# Side-chain swaps in a minibinder against an ATP-binding protein

The target is an ATP-binding protein: MKGALRCLPSAAAAGPIPPATENLSYSMLLPGGAYCAGLARRSIESLLSRHGLSDLCETAALAASELVAAAYRFTPDREMILRVRWQFEALRIVLYDQHPAHPSPVAAEECRDRRSRSMWLLAAAVDAHGGDWGLAPVLTPGGGTKSWALLHR

The starting minibinder: MSENLDEKFDKAYEKAKEYFKKIEFDPDETLSFKEFLSYFTKKYLGIPYNKNFKKIPEYKIIKKRVKKLLKKVLGKNYDRDDADFKEFREYFEK

Predicted structure:
Amino acid sequence: MKGALRCLPSAAAAGPIPPATENLSYSMLLPGGAYCAGLARRSIESLLSRHGLSDLCETAALAASELVAAAYRFTPDREMILRVRWQFEALRIVLYDQHPAHPSPVAAEECRDRRSRSMWLLAAAVDAHGGDWGLAPVLTPGGGTKSWALLHR
Amino acid sequence: MSENLDEKFDKAYEKAKEYFKKIEFDPDETLSFKEFLSYFTKKYLGIPYNKNFKKIPEYKIIKKRVKKLLKKVLGKNYDRDDADFKEFREYFEK
Repeated sequence: MKGALRCLPSAAAAGPIPPATENLSYSMLLPGGAYCAGLARRSIESLLSRHGLSDLCETAALAASELVAAAYRFTPDREMILRVRWQFEALRIVLYDQHPAHPSPVAAEECRDRRSRSMWLLAAAVDAHGGDWGLAPVLTPGGGTKSWALLHR
Repeated sequence: MSENLDEKFDKAYEKAKEYFKKIEFDPDETLSFKEFLSYFTKKYLGIPYNKNFKKIPEYKIIKKRVKKLLKKVLGKNYDRDDADFKEFREYFEK
């Protein structure tokens, strides 16, 4: 008889957690090369299909690829984190990059405006869907930019 | 209509308070004004948040009141358009 030793939490040994919409939560560290936008797109397609959100797949995959591509254009060859989760009754796709701090609030605003204008395809797709998107500074030490898309079912 | 909206905001505030006490979050995760507006409107006010939302009569009032709430959460840092989940939780626990 084989031993049944498993590395399980002692307090919460439950059965397998099946994929469901409400438990979609993934975080991906991306190396930051030009190829990362395509990987993000394919990853989103796979995750949404598995968690019963295929109806959002086309818009979400485009959004993810556009968020990552813009981060690459404005902060090339630096690591970034793509966070995808079902939260607030919507699909949240958030991209954290390492965009450097600017010397002034005016410079920061102008940079965000340029990035925002470059993201017209994302803006059009999200608007047609009835979602939202935006840019915000990361509040923790080290800085960076949070860029995000929000898609309602 | 406007009286009904004030009552809806009071109820929504209490529901948001309970939610932010219980949520799980990543330490660096933040919630922007647009994200908070979308969630608060849809979940707690019961108003669909879609491309027609900006055309309803209540839009400007809802937007203004939700922005005011976010500014209270941010305190002296009101120039930000984003708050982390700890800031929301701490505000609601007061």

All structures and binding effects here are computational predictions, with no experimental measurements behind them.

## D28V

Following D28V, the binder is predicted to hold the target less tightly than the starting design, which remains the baseline. The swap replaces an acid in a binder loop with a small hydrophobic side chain. Neither design can be placed reliably on the target, so contacts cannot explain the drop.

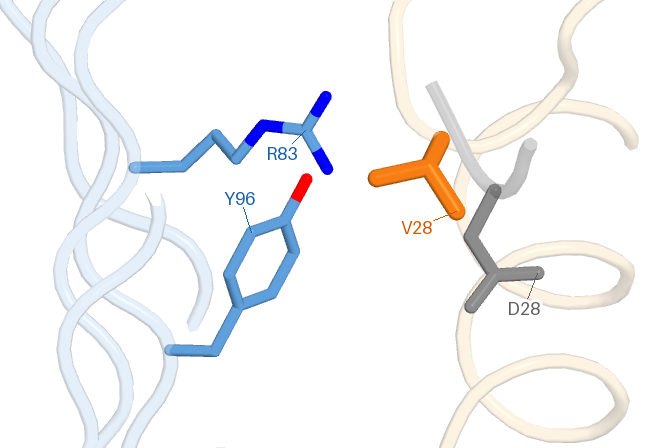
D28V near target R83 and Y96, with the old binder overlaid on the new pose, the old side chain gray, the new one orange and target residues blue. In every panel, a dashed line is a polar contact in that particular model; the discussion ignores those that don't recur across predictions.

## D28S+S38L

As a result of D28S+S38L, predicted affinity is lost. The same loop acid becomes a small polar residue, while helix 2 gains a leucine. The binding mode stays uncertain, and the two effects cannot be separated.

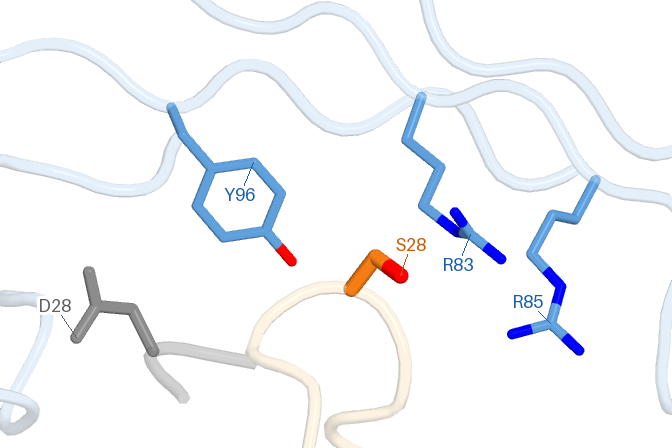
D28S near target R83, R85 and Y96, with the old binder overlaid on the new pose.

## Y39S

Variant Y39S behaves as a poorer binder in the model. It removes an aromatic ring from the binder's helix 2, but without a dependable complex, no particular contact can be blamed.

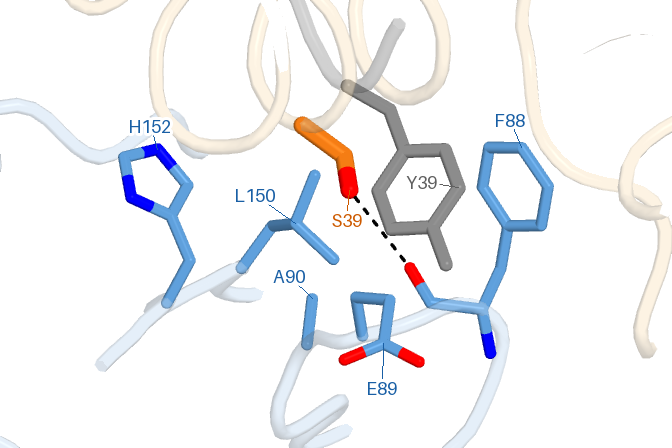
Y39S near target F88, L150 and H152, with the old binder overlaid on the new pose.

## D28E

After D28E, the binder is expected to bind more loosely. Glutamate keeps the loop's negative charge and reaches one carbon farther, so charge alone does not seem to decide the outcome here. The binder's placement is still unresolved.

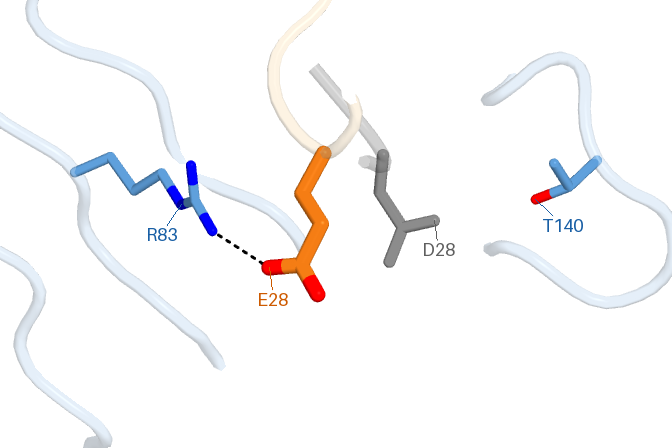
D28E with target R83 and T140.

## K42E+N50D

The K42E+N50D variant is predicted to lose affinity. Both swaps make the binder more negative, one in helix 2 and one in a loop, but there are no trustworthy contacts to interpret.

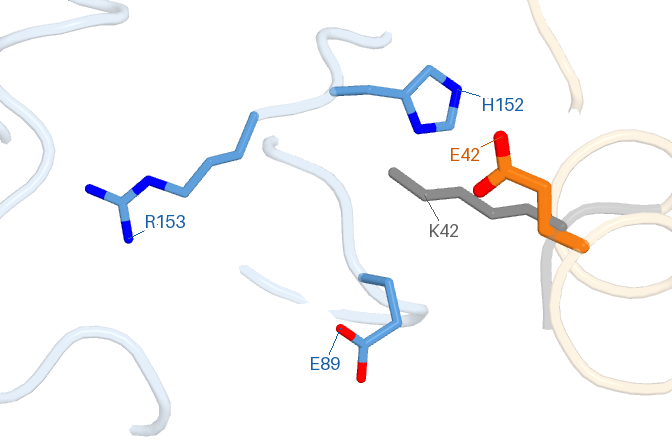
K42E with target E89, H152 and R153.

## S32Y

Computed affinity after S32Y is reduced. A bulky ring replaces a small side chain on the binder's strand 1, and the docking remains too uncertain to supply a reason. The starting design is still the baseline.

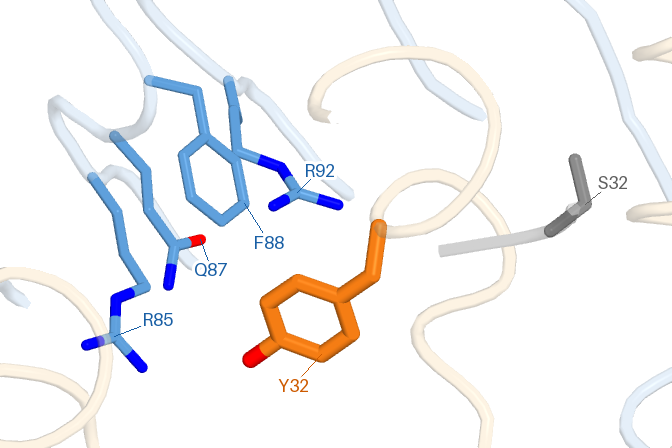
S32Y near target R85, Q87, F88 and R92, with the old binder overlaid on the new pose.

## D82Q

Following D82Q, the binder is predicted to bind far more tightly, and this variant becomes the baseline. The complex now has a well-defined arrangement. Binder Q82, on strand 2, hydrogen-bonds to the backbone of target P137 and rests against target L139.

Glutamine is longer than aspartate and uncharged, and its amide can donate a hydrogen bond. It therefore probably suits a site that offers a backbone carbonyl beside a hydrophobic side chain.

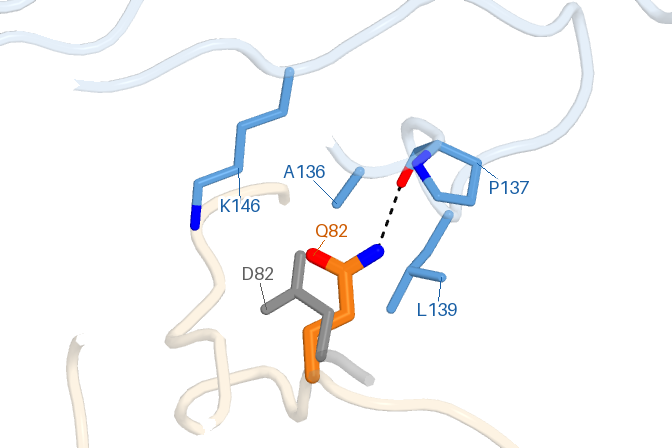
D82Q with target A136, P137, L139 and K146.

## E29V

As a result of E29V, much of the predicted affinity is lost. In the baseline, binder loop residue E29 forms salt bridges with target R85 and R92. Valine cannot pair with either arginine, and the variant no longer settles into a reliable position. These charge pairs appear to anchor the binder, and E29 stays.

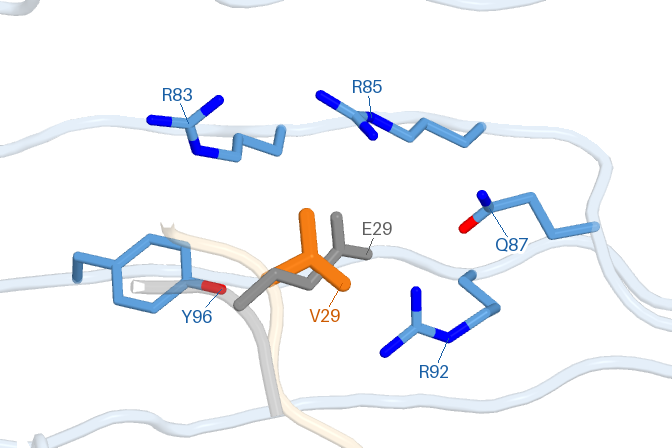
E29V with target R83, R85 and R92.

## S32Q

Variant S32Q is modelled as a much weaker binder and is set aside. Binder S32 only grazes target K146 and W148, yet with glutamine there the binding mode becomes uncertain. Since tyrosine also fares poorly, this position may have little room for a larger side chain.

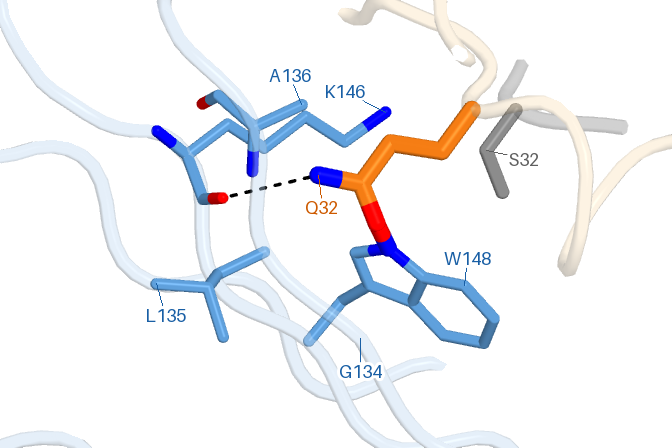
S32Q with target A136, K146 and W148.

## K42H

After K42H, the binder is expected to bind tighter, and the swap joins the baseline. On helix 2, binder K42 makes only glancing contact with target E89 and H152, whereas histidine sits against H152. The lysine has no salt bridge to give up, and a compact ring plausibly fits the target's own ring better than a flexible charged chain does.

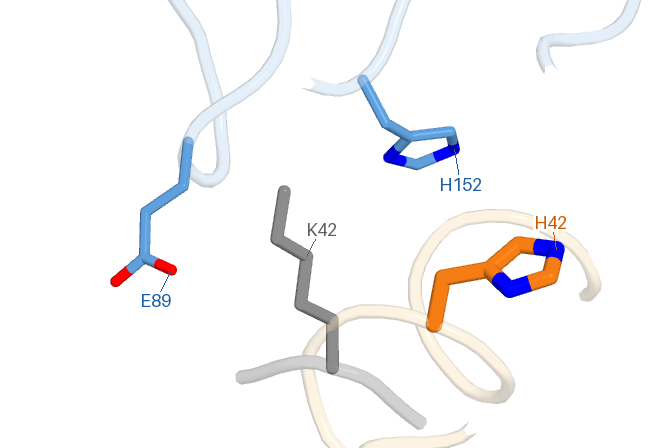
K42H with target E89 and H152.

## T30K

The T30K variant is predicted to lose affinity and is not kept. On strand 1, binder T30 hydrogen-bonds through its backbone to target R92 and K146, and through its hydroxyl to K146. Lysine keeps the backbone bonds and leans on target L139, but the side-chain bond disappears, as does a salt bridge from binder D28 to target R83. The missing hydroxyl and the extra positive charge beside a basic surface may both contribute.

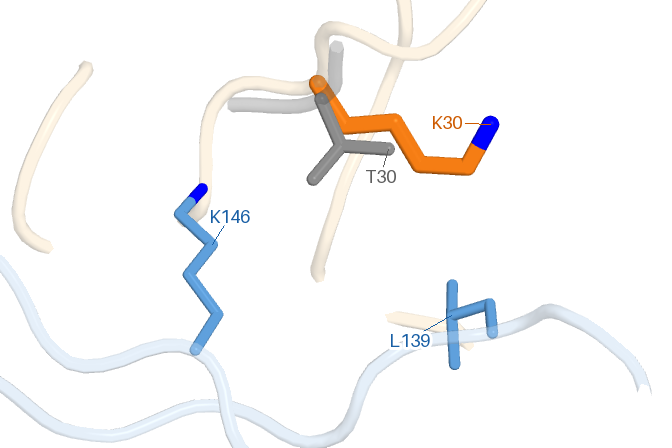
T30K with target L139 and K146.

## Q82D

Predicted affinity after Q82D is sharply reduced. Restoring the starting aspartate removes the hydrogen bond to the backbone of target P137 and leaves only faint contact with P137 and L139. This reversal supports the value of binder Q82 even with H42 present, and the baseline keeps both.

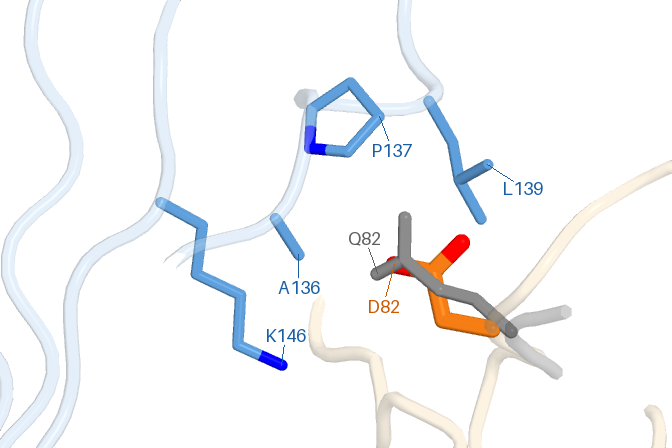
Q82D with target A136, P137, L139 and K146.

## S32T+K43Y

Following S32T+K43Y, modelled binding is tighter, and both swaps are carried forward. Binder T32 brushes target A136, K146 and W148, just as serine does. On helix 2, binder K43 lies against target E89 and hydrogen-bonds to its backbone. Tyrosine gives up that bond but contacts both E89 and the neighbouring F88.

The added aromatic contact is a plausible explanation, but neither swap is tested alone, so the gain belongs to the pair.

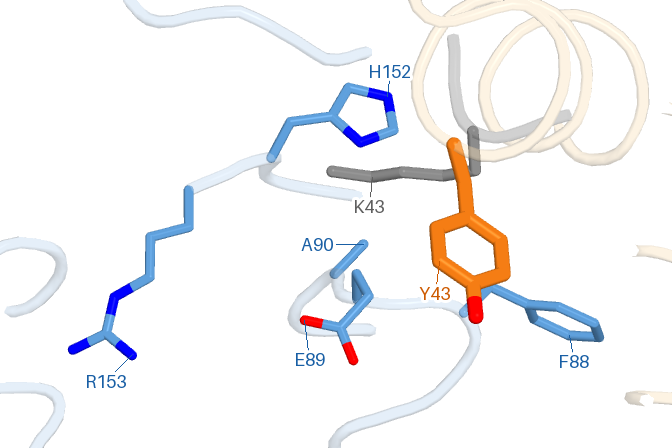
K43Y with target F88, E89 and H152.

## D84T

As a result of D84T, predicted affinity is neither clearly gained nor lost, and the baseline keeps D84. This strand 2 aspartate has no lasting contact with the target, and threonine only skims target L139.

Elsewhere, binder Y39 gains contact with target Q87. Binder Y19 loses its hydrogen bond to the backbone of target F88, binder I23 loses contact with F88, and the salt bridge from binder D28 to target R83 breaks. Contacts can thus shift with little net effect.

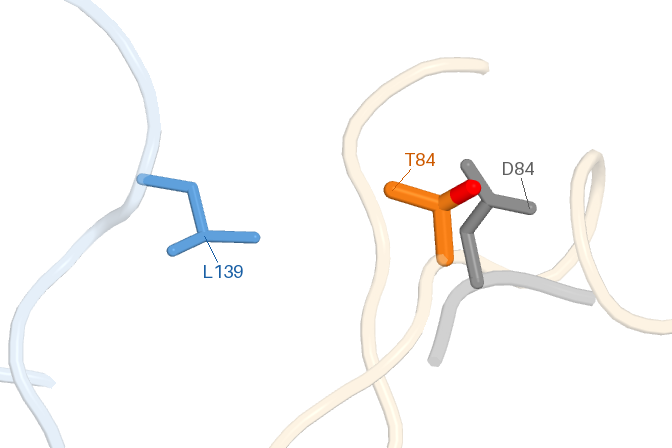
D84T with target L139.

## F85K

Variant F85K behaves as a severely compromised binder in the prediction and is dropped. Binder F85, on helix 4, nestles against target Q87 and F88. Lysine gives up that packing and brings a positive charge close to target R85, so it probably trades a favorable contact for repulsion. Binder D26 also loses its packing against target R83, and binder Y49 loses a backbone hydrogen bond with target G131.

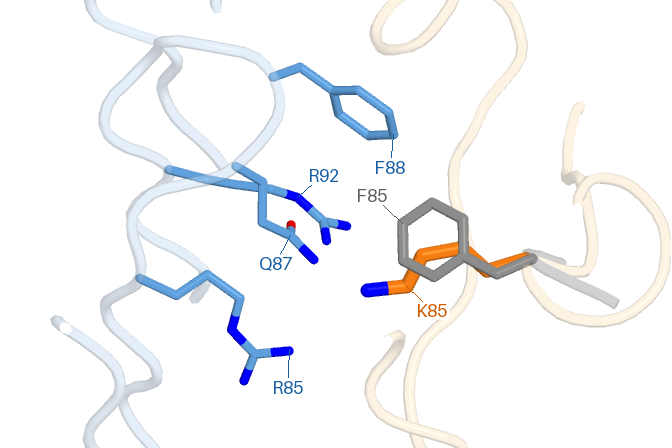
F85K with target R85, Q87, F88 and R92.

## F20I+D28L

After F20I+D28L, the binder is expected to bind far more loosely, and neither swap is kept. In the baseline, binder F20 on helix 1 presses against target F88, and binder D28 pairs with target R83. The variant lacks both the ring and the charge, and it cannot be placed with any certainty. Either loss could matter, and their shares are unknown.

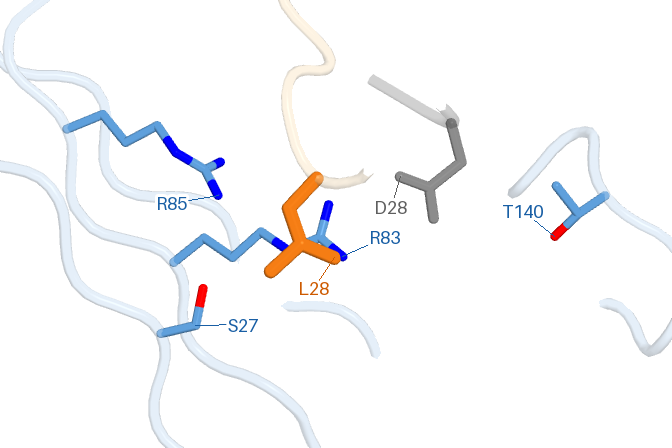
D28L near target R83, R85 and T140, with the variant overlaid on the earlier design's pose.

## Y39I

The Y39I variant is predicted to gain affinity and becomes the baseline. Binder Y39 contacts target F88, while isoleucine engages both F88 and L150. Given the poorer result with serine, this position seems to reward a hydrophobic side chain of suitable shape.

The gain comes despite losing the hydrogen bond from binder Y19 to the backbone of target F88, the contact of binder I23 with F88, and the salt bridge from binder D28 to target R83.

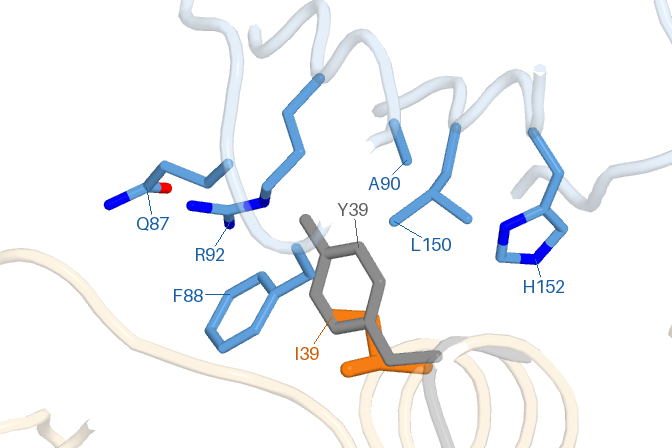
Y39I with target Q87, F88, L150 and H152.

## The design with S32T+Y39I+K42H+K43Y+D82Q

The best design overall carries these swaps. It is predicted to bind far better than the start, through a confidently modelled interface.

Its sequence: MSENLDEKFDKAYEKAKEYFKKIEFDPDETLTFKEFLSIFTHYYLGIPYNKNFKKIPEYKIIKKRVKKLLKKVLGKNYDRDQADFKEFREYFEK

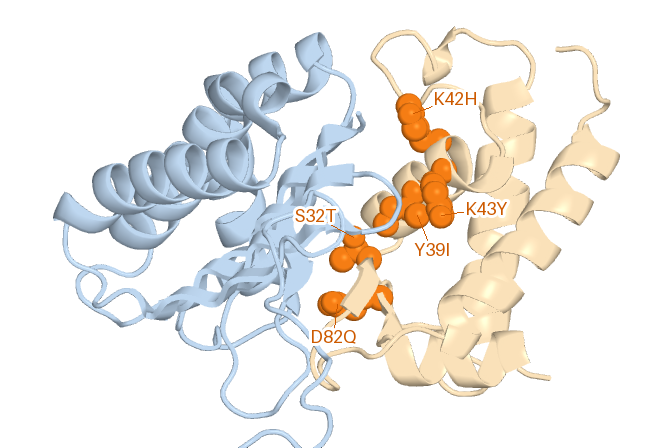
The whole final complex, with the target pale blue, the binder pale orange and the side chains that differ from the start as orange spheres.

## What this target wants from a binder

The predictions favor acids and hydrogen-bond acceptors facing the target's basic strands. Binder E29 pairs with target R85 and R92, binder E35 with target R92 and K146, and binder D26 with target R83. Binder T30 adds backbone and hydroxyl hydrogen bonds to the same surface.

Around target F88, they favor aromatic and hydrophobic side chains, supplied by binder Y19, F20, I39, Y43, Y44 and F85, with I39 also reaching target L150. Target H152 meets the rings of binder H42 and Y49 and hydrogen-bonds with binder S38, while target D132 pairs with binder K34. Several of these positions are never varied, so their roles rest on the modelled structure alone.

Beside target P137 and L139, the neutral amide of binder Q82 is strongly favored over aspartate. Binder position 32 appears best kept small, as serine or threonine.

The predictions argue against removing the acid at binder position 29, placing lysine at 30 or 85, or shrinking 39 to serine. Keeping binder D28 is also prudent: every variant that replaces it ranks lower, although its salt bridge is absent from the final design and the reason remains unclear.